The target is a CSD domain-containing protein.

Target sequence: MKTGTVKFFNESKGYGFITDDLSKEDFFVHVTGLSGGQIQQNDKVEFDTQEGKKGVNAVNVKKV

Starting minibinder sequence: MELIFEKGDLYFRAKLEEDGDEVTVELEFRFNGEELSFSATKSKSLIDELKNGVYQLMVDIYDLLIDEAPDEDIRKVFSIGKKITKELRELQ

This is the structural model for those sequences.
């Protein structure tokens, strides 16, 4: 379980980036990785990371 | 700094330069005849505008690469983009 800030989210394409609060690393997020409602720039979120074919993405993303 | 990844029909170049209070970012991407680019110079007080431009370009790049390029190549392109945004954050 990580916490972070949504740095960018393009709603029309369904992709964005979340910065992890601790590591300051950016993680790519796809709209299918949201576990609840929509997110937008500057939202505070909780999330997990998942290694997949295309890289490490943010998953189970929810606003806090 | 300048980072380049080139493999087959995929080309990605990312440049970040600091000159006093000015920061310049250049991103150039080509894949199978498609071309995307972003270039801007901003003062350090406006670095968020540079980061947002980089994020937007990376979203557009992912949209072109998904299901078209090998996983490893997409990871490398994104690692370069993430390094640029990390370096920009450190200049703030």
């Amino acid at each position: 379980m990580k916490t972070g800030t949504v740095k960018f989210f393009n709603e029309s394409k369904g992709y964005g980036f979340i910065t992890d609060d601790l590591s300051k690393e950016d993680f790519f997020v796809h709209v299918t990785g949201l576990s609840g409602g929509q997110i937008q720039q500057n939202d505070k979120v909780e999330f997990d990371t998942q290694e997949g074919k295309k890289g490490v993405n943010a998953v189970n993303v929810k606003k806090v | 700094m300048e980072l380049i990844f080139e493999k087959g029909d995929l080309y990605f170049r990312a440049k970040l330069e600091e000159d006093g209070d000015e920061v310049t970012v250049e991103l150039e991407f080509r894949f199978n005849g498609e071309e995307l680019s972003f270039s801007a110079t901003k003062s350090k007080s406006l670095i968020d505008e540079l980061k947002n431009g980089v994020y937007q370009l990376m979203v557009d790049i992912y949209d072109l690469l998904i299901d078209e390029a090998p996983d490893e190549d997409i990871r490398k392109v994104f690692s370069i983009g993430k390094k640029i945004t990390k370096e920009l954050r450190e200049l703030q």

All structures and binding effects described here were computed, and none has been tested by experiment.

The first variant changed binder valine 59 to alanine. In the starting design, which served as the initial parent, this valine lay on the first helix against the target's Phe8, Lys13 and Tyr15. Predicted binding was weaker, and the swap was dropped. The model could not place the variant reliably, but a lone methyl group probably left too much space between the target's aromatic rings.

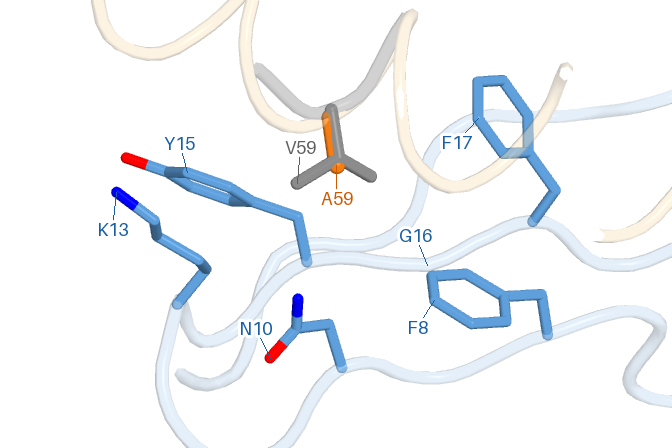
Binder valine 59 to alanine, with the old side chain in gray, the new one in orange, and target residues including Phe8, Lys13 and Tyr15 in blue. Dashes in these pictures mark polar contacts in a single prediction; a bond that most other predictions lack is treated as absent in the text.

On the binder's second helix, the next swap was aspartate 71 to glutamate. The aspartate rested against Lys53 and Lys54 in a target loop and formed a salt bridge with Lys54. This change was expected to hurt, so the parent stayed. No dependable bound structure emerged. Since the charge was conserved, the extra length or flexibility of glutamate may have been the difficulty.

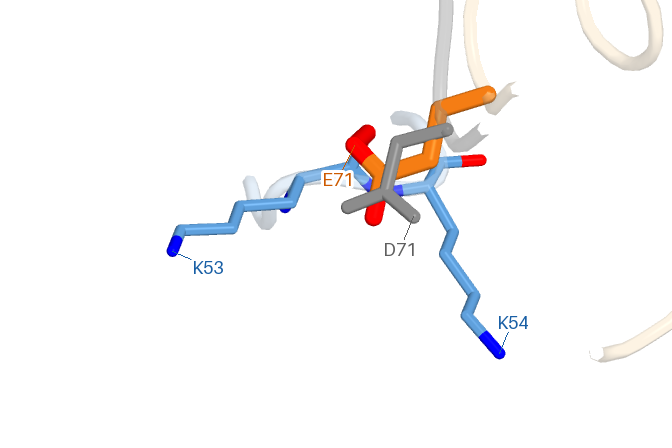
Binder aspartate 71 to glutamate, beside target Lys53 and Lys54.

Farther along that helix, threonine 85 to histidine replaced a residue that hydrogen bonded to the target's Asp26. By the model, the variant was less likely to bind, and it was set aside. Its position on the target was uncertain, though an imidazole ring would plausibly struggle to make the same bond in the space used by a small hydroxyl.

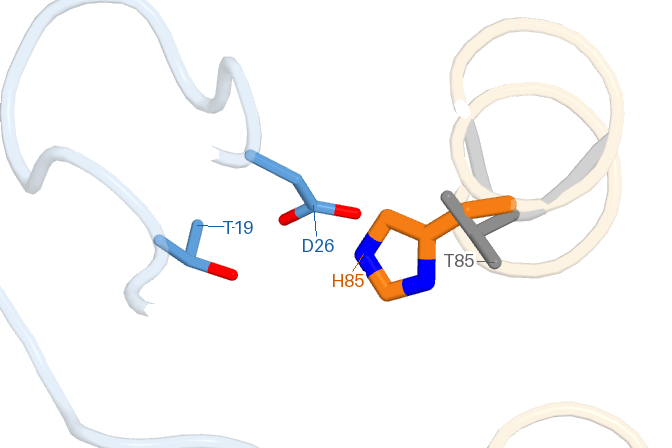
Binder threonine 85 to histidine, overlaid on the parent's pose, with target Thr19 and Asp26.

Glutamate 22 to asparagine altered the binder's third strand, at a site with no lasting contact with the target. Predicted binding was essentially unchanged, and the parent was retained. Asn22 also stayed clear of the interface. A hydrogen bond from binder Arg75 to the backbone of target Gly52 disappeared, apparently at little cost.

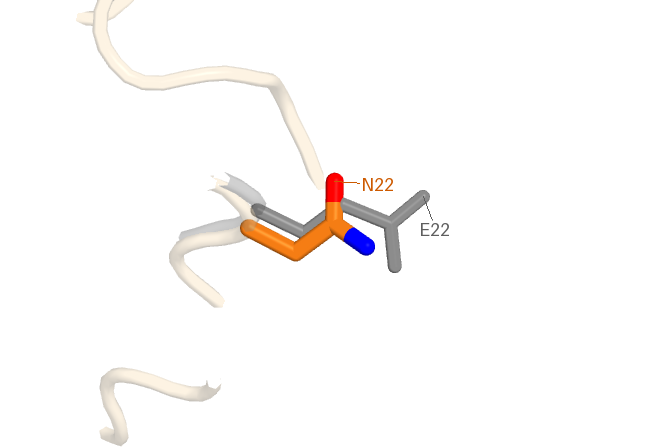
Binder glutamate 22 to asparagine, with no target residue near enough to show.

Back on the first helix, asparagine 52 to phenylalanine changed a residue that only grazed the target's Lys7, Phe8 and Gln41. The variant was about level with the parent by the score and was not kept. Phe52 did settle against target Phe8, but perhaps a ring at this peripheral site remained too exposed for the added packing to matter.

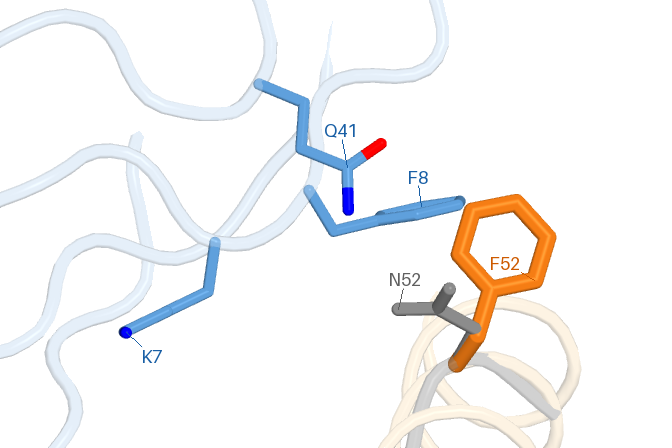
Binder asparagine 52 to phenylalanine, near target Lys7, Phe8 and Gln41.

The next variant took arginine 75 to leucine on the second helix. The arginine ran alongside the target's Lys53, Lys54 and Gly55 and donated a hydrogen bond to the backbone of Gly52. The swap was predicted to diminish binding and was discarded. The model gave no trustworthy arrangement for the complex. Leucine is shorter and has no side-chain donor, so it probably could not hold this stretch of the target as arginine had.

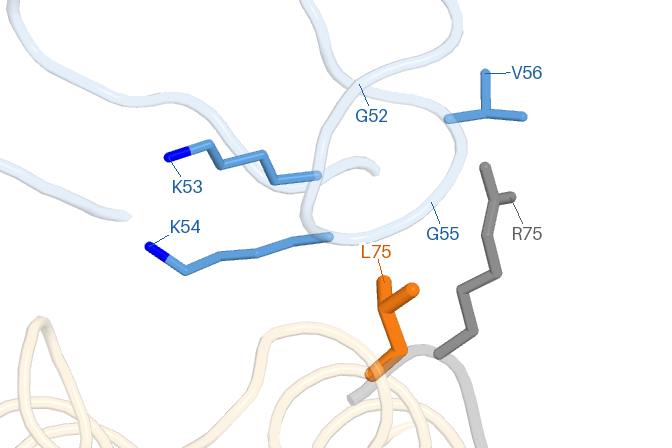
Binder arginine 75 to leucine, alongside the target segment from Gly52 to Val56.

Lysine 51 to glutamate reversed a charge on the binder's first helix, where the lysine had sat close to the target's similarly charged Lys7. Predicted binding was far stronger, and this variant became the parent. Binder Glu51 now formed a salt bridge with Lys7. On the second helix, Lys86 gained packing and a salt bridge with target Glu25, and Arg89 gained a hydrogen bond to target Thr19. The likely reason for so large an effect was that one swap both removed a repulsion and supplied an attraction, which may also have let the neighboring helix seat better.

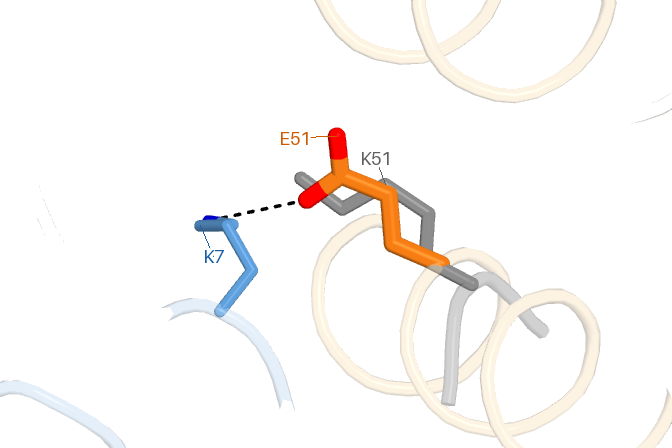
Binder lysine 51 to glutamate, opposite target Lys7.

With Glu51 in place, the next swap was tyrosine 55 to leucine, one turn along the first helix. The tyrosine lay across the target's Lys7, Phe8, Phe17 and Asp26 and hydrogen bonded to that aspartate. The variant was far inferior by the score and was rejected. It had no well-defined placement on the target. Leucine kept hydrophobic character but lacked both the broad ring and the hydroxyl, which together probably suited this mixed aromatic and charged patch.

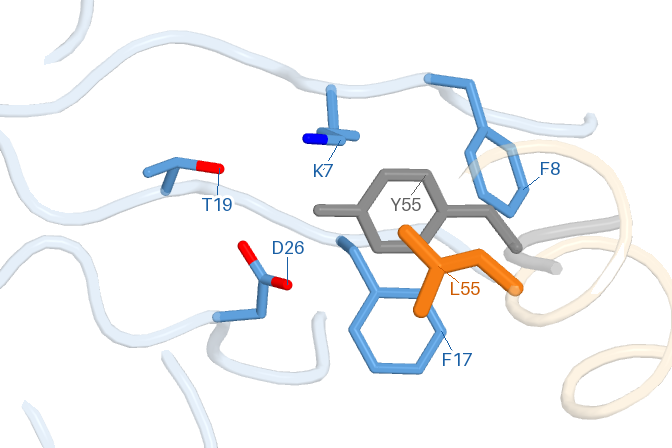
Binder tyrosine 55 to leucine, among target Lys7, Phe8, Phe17 and Asp26.

Arginine 30 to lysine exchanged one basic residue for another on the binder's third strand, where the arginine made no consistent contact with the target. The model saw little difference in binding, and the parent stood. Lys30 did not engage the target either, as one might expect of a conservative swap away from the interface.

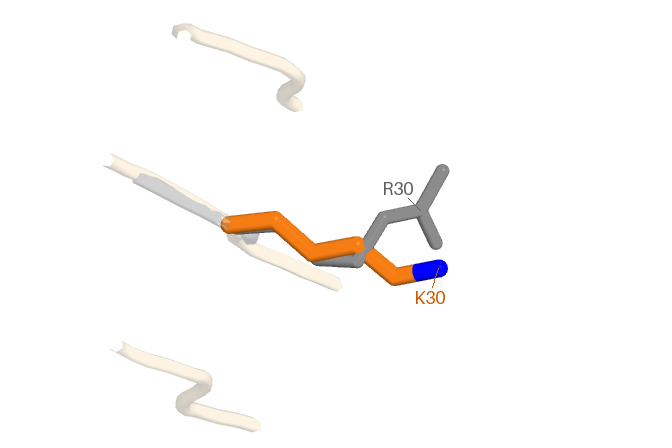
Binder arginine 30 to lysine, with no target residue within drawing range.

Another variant changed binder aspartate 71 to lysine, at the site that touched target Lys53 and paired with Lys54. It was less likely to bind, by the model, and was not carried forward. Lys71 still touched Lys53 but lost both the packing and the salt bridge with Lys54. Binder Arg75 found a salt bridge with the target's own Glu51, while binder Arg89 lost its hydrogen bond to Thr19. A positive charge probably sat poorly beside this lysine-rich loop, and the earlier glutamate result suggested that side-chain length mattered too.

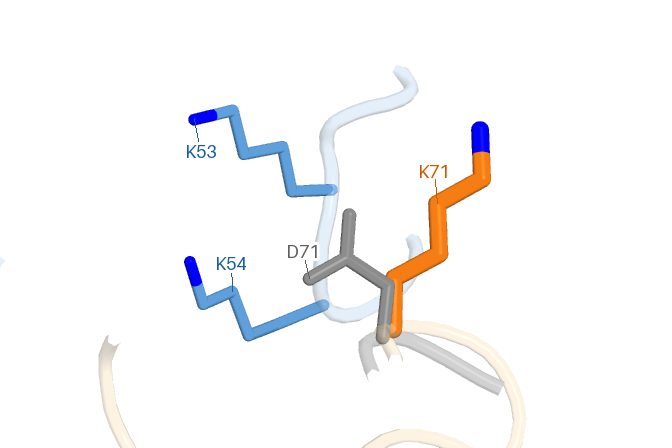
Binder aspartate 71 to lysine, next to target Lys53 and Lys54.

Valine 59 to glutamate revisited the first-helix residue nestled against the target's Phe8, Lys13 and Tyr15. This swap was expected to hurt binding severely, so valine remained. The bound arrangement could not be established. Although Lys13 offered an opposite charge nearby, stripping water from a carboxylate between aromatic rings would probably cost more than that pairing could repay. Taken with the alanine variant, this pointed to a need for some nonpolar bulk.

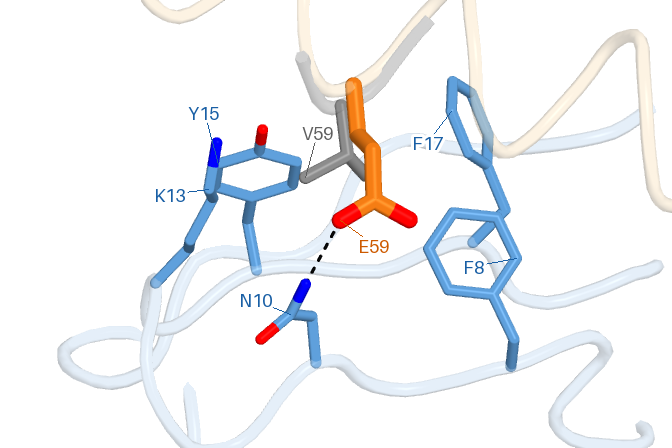
Binder valine 59 to glutamate, with target Phe8, Asn10, Lys13, Tyr15 and Phe17.

Later in the first helix came isoleucine 66 to lysine. In the parent, the isoleucine made only glancing contact with the target's Tyr15 and Lys54. The swap was predicted to boost binding, and it joined Glu51 in the new parent. Lys66 lay against Tyr15. Its long, flexible chain may have reached the ring more easily than branched isoleucine could, while leaving the charged tip in water.

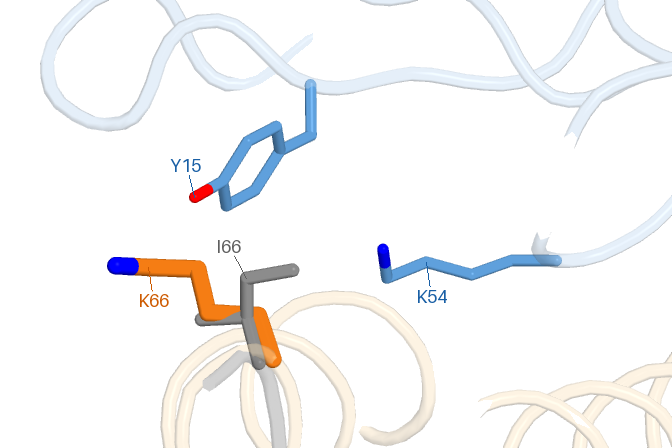
Binder isoleucine 66 to lysine, near target Tyr15 and Lys54.

The following variant changed binder tyrosine 55 to glutamine, replacing the ring that covered target Lys7, Phe8 and Phe17 and the hydroxyl that bonded to Asp26. Predicted binding was much weaker, and the tyrosine was kept. The model did not arrive at a convincing complex. Glutamine can form hydrogen bonds, so that ability alone seemed insufficient without the reach and flat surface of tyrosine.

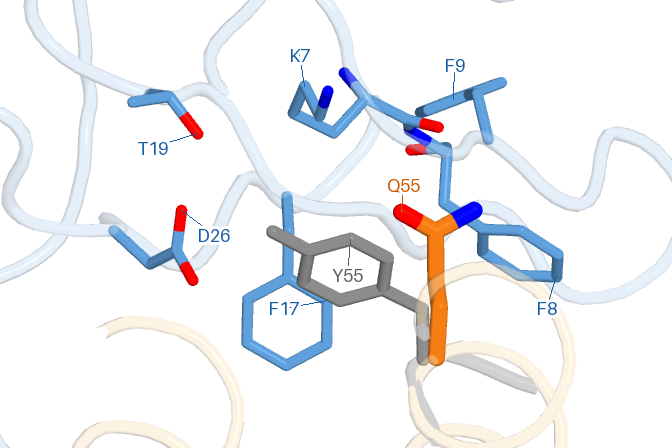
Binder tyrosine 55 to glutamine, superposed on the parent's pose, with target residues including Lys7, Phe8, Phe17 and Asp26.

Tyrosine 62 to tryptophan enlarged another aromatic residue on the first helix, one that contacted the target's Tyr15, Phe28 and Lys54. By the score this variant was inferior, and it was passed over. Trp62 kept the same neighbors and added a hydrogen bond to Tyr15, while binder Gln56 gained one to target Asn10. These contacts did not explain the result.

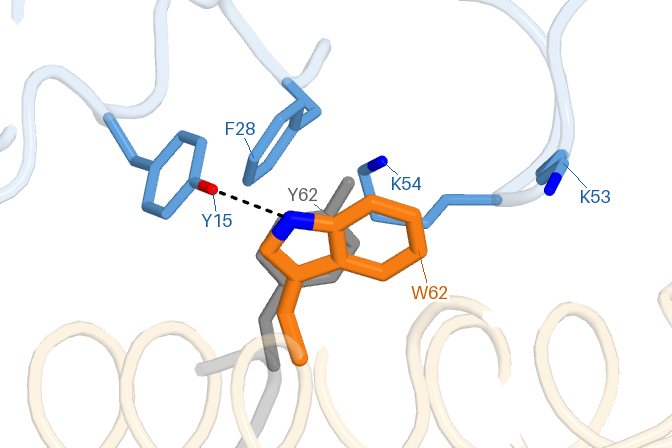
Binder tyrosine 62 to tryptophan, with target Tyr15, Phe28, Lys53 and Lys54.

On the second helix, isoleucine 74 to glutamine replaced a side chain that leaned on target Lys54. The change was predicted to diminish binding and was left behind. Gln74 still touched Lys54 and also hydrogen bonded to it, but binder Asp63 lost a hydrogen bond to target Tyr15, and binder Phe78 came away from target Phe28. A branched nonpolar residue here may have supported the surrounding packing in a way the new polar bond could not replace.

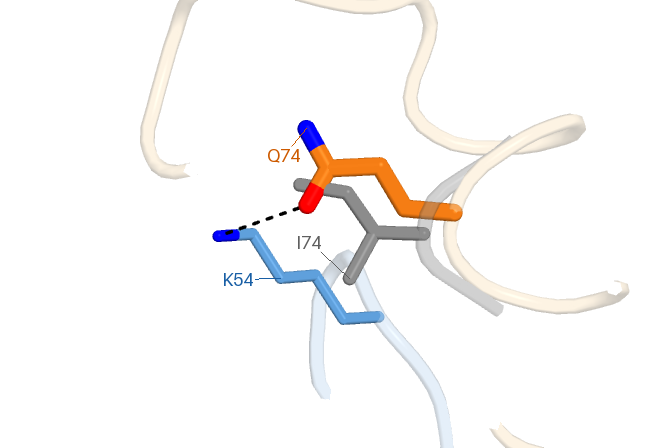
Binder isoleucine 74 to glutamine, beside target Lys54.

Next came tyrosine 55 to methionine, again at the binder position that spanned target Lys7, Phe8, Phe17 and Asp26. The model judged this variant far less likely to bind, and the parent was unchanged. Met55 touched the same residues but made no hydrogen bond to Asp26. Elsewhere, binder Asn52 and Asp63 lost their respective hydrogen bonds to target Gln41 and Tyr15, binder Lys82 drew away from Asp26, and binder Arg89 came near the like charge of Lys7. Together with leucine and glutamine, methionine suggested that this site needed the combination of a rigid ring and a polar tip.

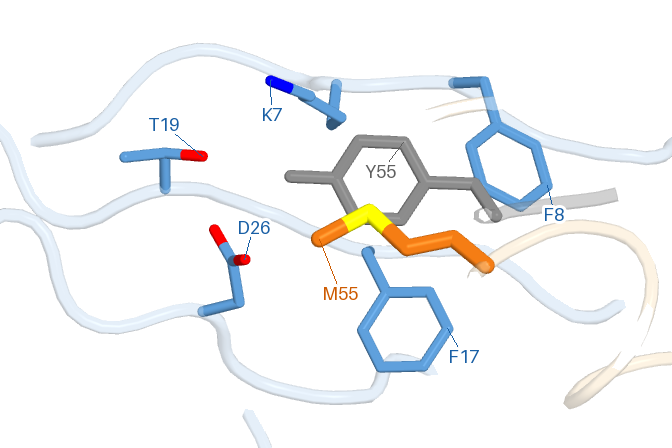
Binder tyrosine 55 to methionine, among target Lys7, Phe8, Phe17, Thr19 and Asp26.

Lysine 66 to glutamate reversed the charge of the first-helix residue that now rested on target Tyr15. Binding was predicted to be weaker, so Lys66 stayed. Glu66 hydrogen bonded to Tyr15 instead of lying against it, and binder Asp63 lost its own bond to that tyrosine. The two neighboring acids may have competed for one partner, so that the variant gave up packing merely to move a hydrogen bond.

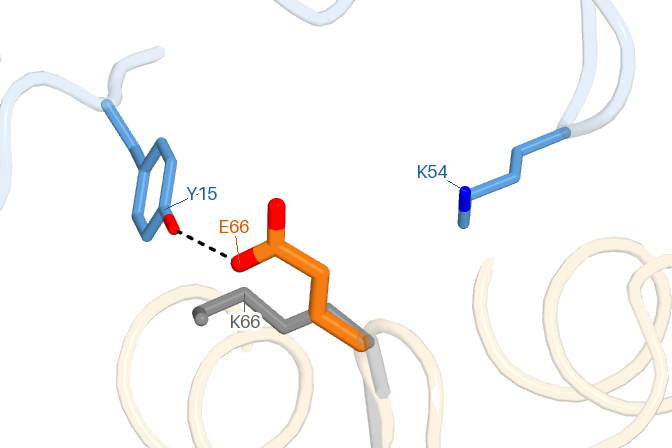
Binder lysine 66 to glutamate, with target Tyr15 and Lys54.

The next swap was phenylalanine 78 to methionine on the second helix. This ring had contacted target Phe17 and Phe28 in the starting design, but only Phe28 in the current parent. The change was expected to help greatly, and the variant became the parent. Met78 reached both Phe17 and Phe28. New packing also appeared between binder Val59 and target Asn10, binder Asp63 and target Lys13, and binder Lys82 and target Phe17. Flexible methionine probably adapted to the target's rings better than another rigid ring did, allowing both helices to fit more snugly.

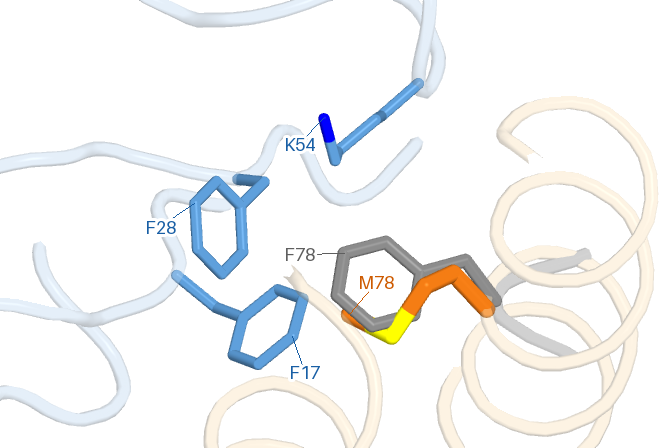
Binder phenylalanine 78 to methionine, with target Phe17, Phe28 and Lys54.

Isoleucine 74 to valine trimmed one carbon from the second-helix residue that lay against target Lys54. Predicted binding stayed about the same, and isoleucine was retained. Val74 preserved the contact with Lys54. Set beside the glutamine variant, this suggested that branched, nonpolar character mattered more here than exact size.

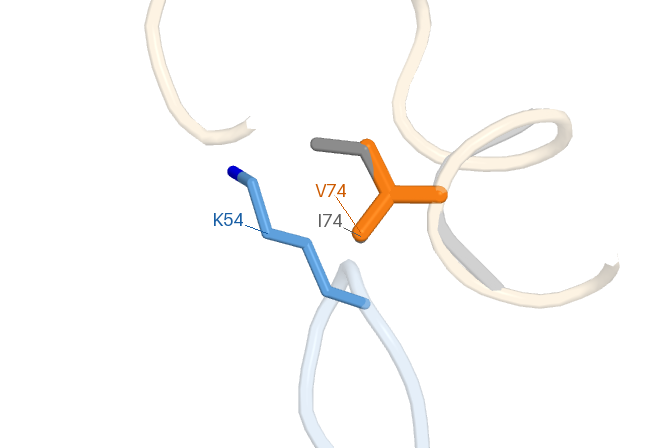
Binder isoleucine 74 to valine, next to target Lys54.

The best design overall carried lysine 51 to glutamate, isoleucine 66 to lysine and phenylalanine 78 to methionine. Its predicted binding was far stronger than that of the starting design, and its interface was modeled with confidence.

Final minibinder sequence: MELIFEKGDLYFRAKLEEDGDEVTVELEFRFNGEELSFSATKSKSLIDELENGVYQLMVDIYDLLKDEAPDEDIRKVMSIGKKITKELRELQ

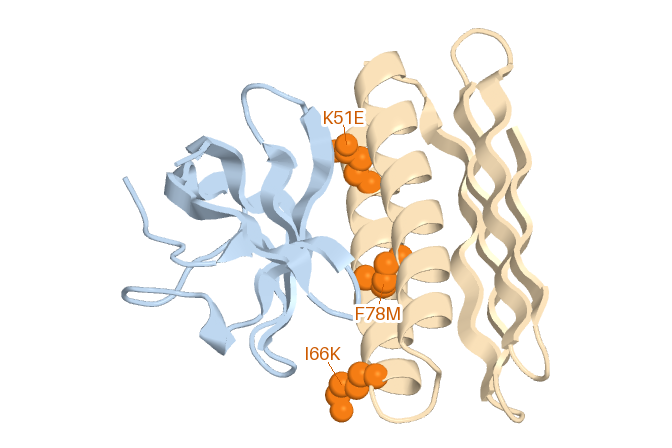
The whole final complex, with the target in pale blue, the binder in pale orange, and the side chains that differ from the start as orange spheres.

The predictions favored a binder whose two helices covered the aromatic face formed by the target's Phe8, Tyr15, Phe17 and Phe28. Binder Tyr55 was central, laying its ring on that face and hydrogen bonding to target Asp26. Around it, the preferred binder residues were a compact nonpolar valine at 59, tyrosine over tryptophan at 62, a long lysine at 66 and a pliable methionine at 78. Binder Met58 also covered target Phe17, although it was never varied.

At the rim, the predictions favored complementary charges, above all a glutamate at binder position 51 facing target Lys7, along with a short aspartate at 71 facing target Lys54. That target loop was also best served by a branched nonpolar residue at binder position 74 and an arginine at 75 able to reach its backbone, while a small threonine at 85 suited target Asp26. Binder Asp60 and Asp63 paired with target Lys13, and binder Lys86 and Arg89 with target Glu25 and Asp26 respectively, though no swap tested their importance.

By the model, the things to avoid in the binder were replacing Tyr55, shrinking or charging Val59, lengthening Asp71, and putting a positive charge at 51 or 71. The swaps on the binder's third strand made no appreciable difference. Nor was a new hydrogen bond sufficient reason to accept a swap, since those gained at positions 62, 66 and 74 each came with weaker predicted binding.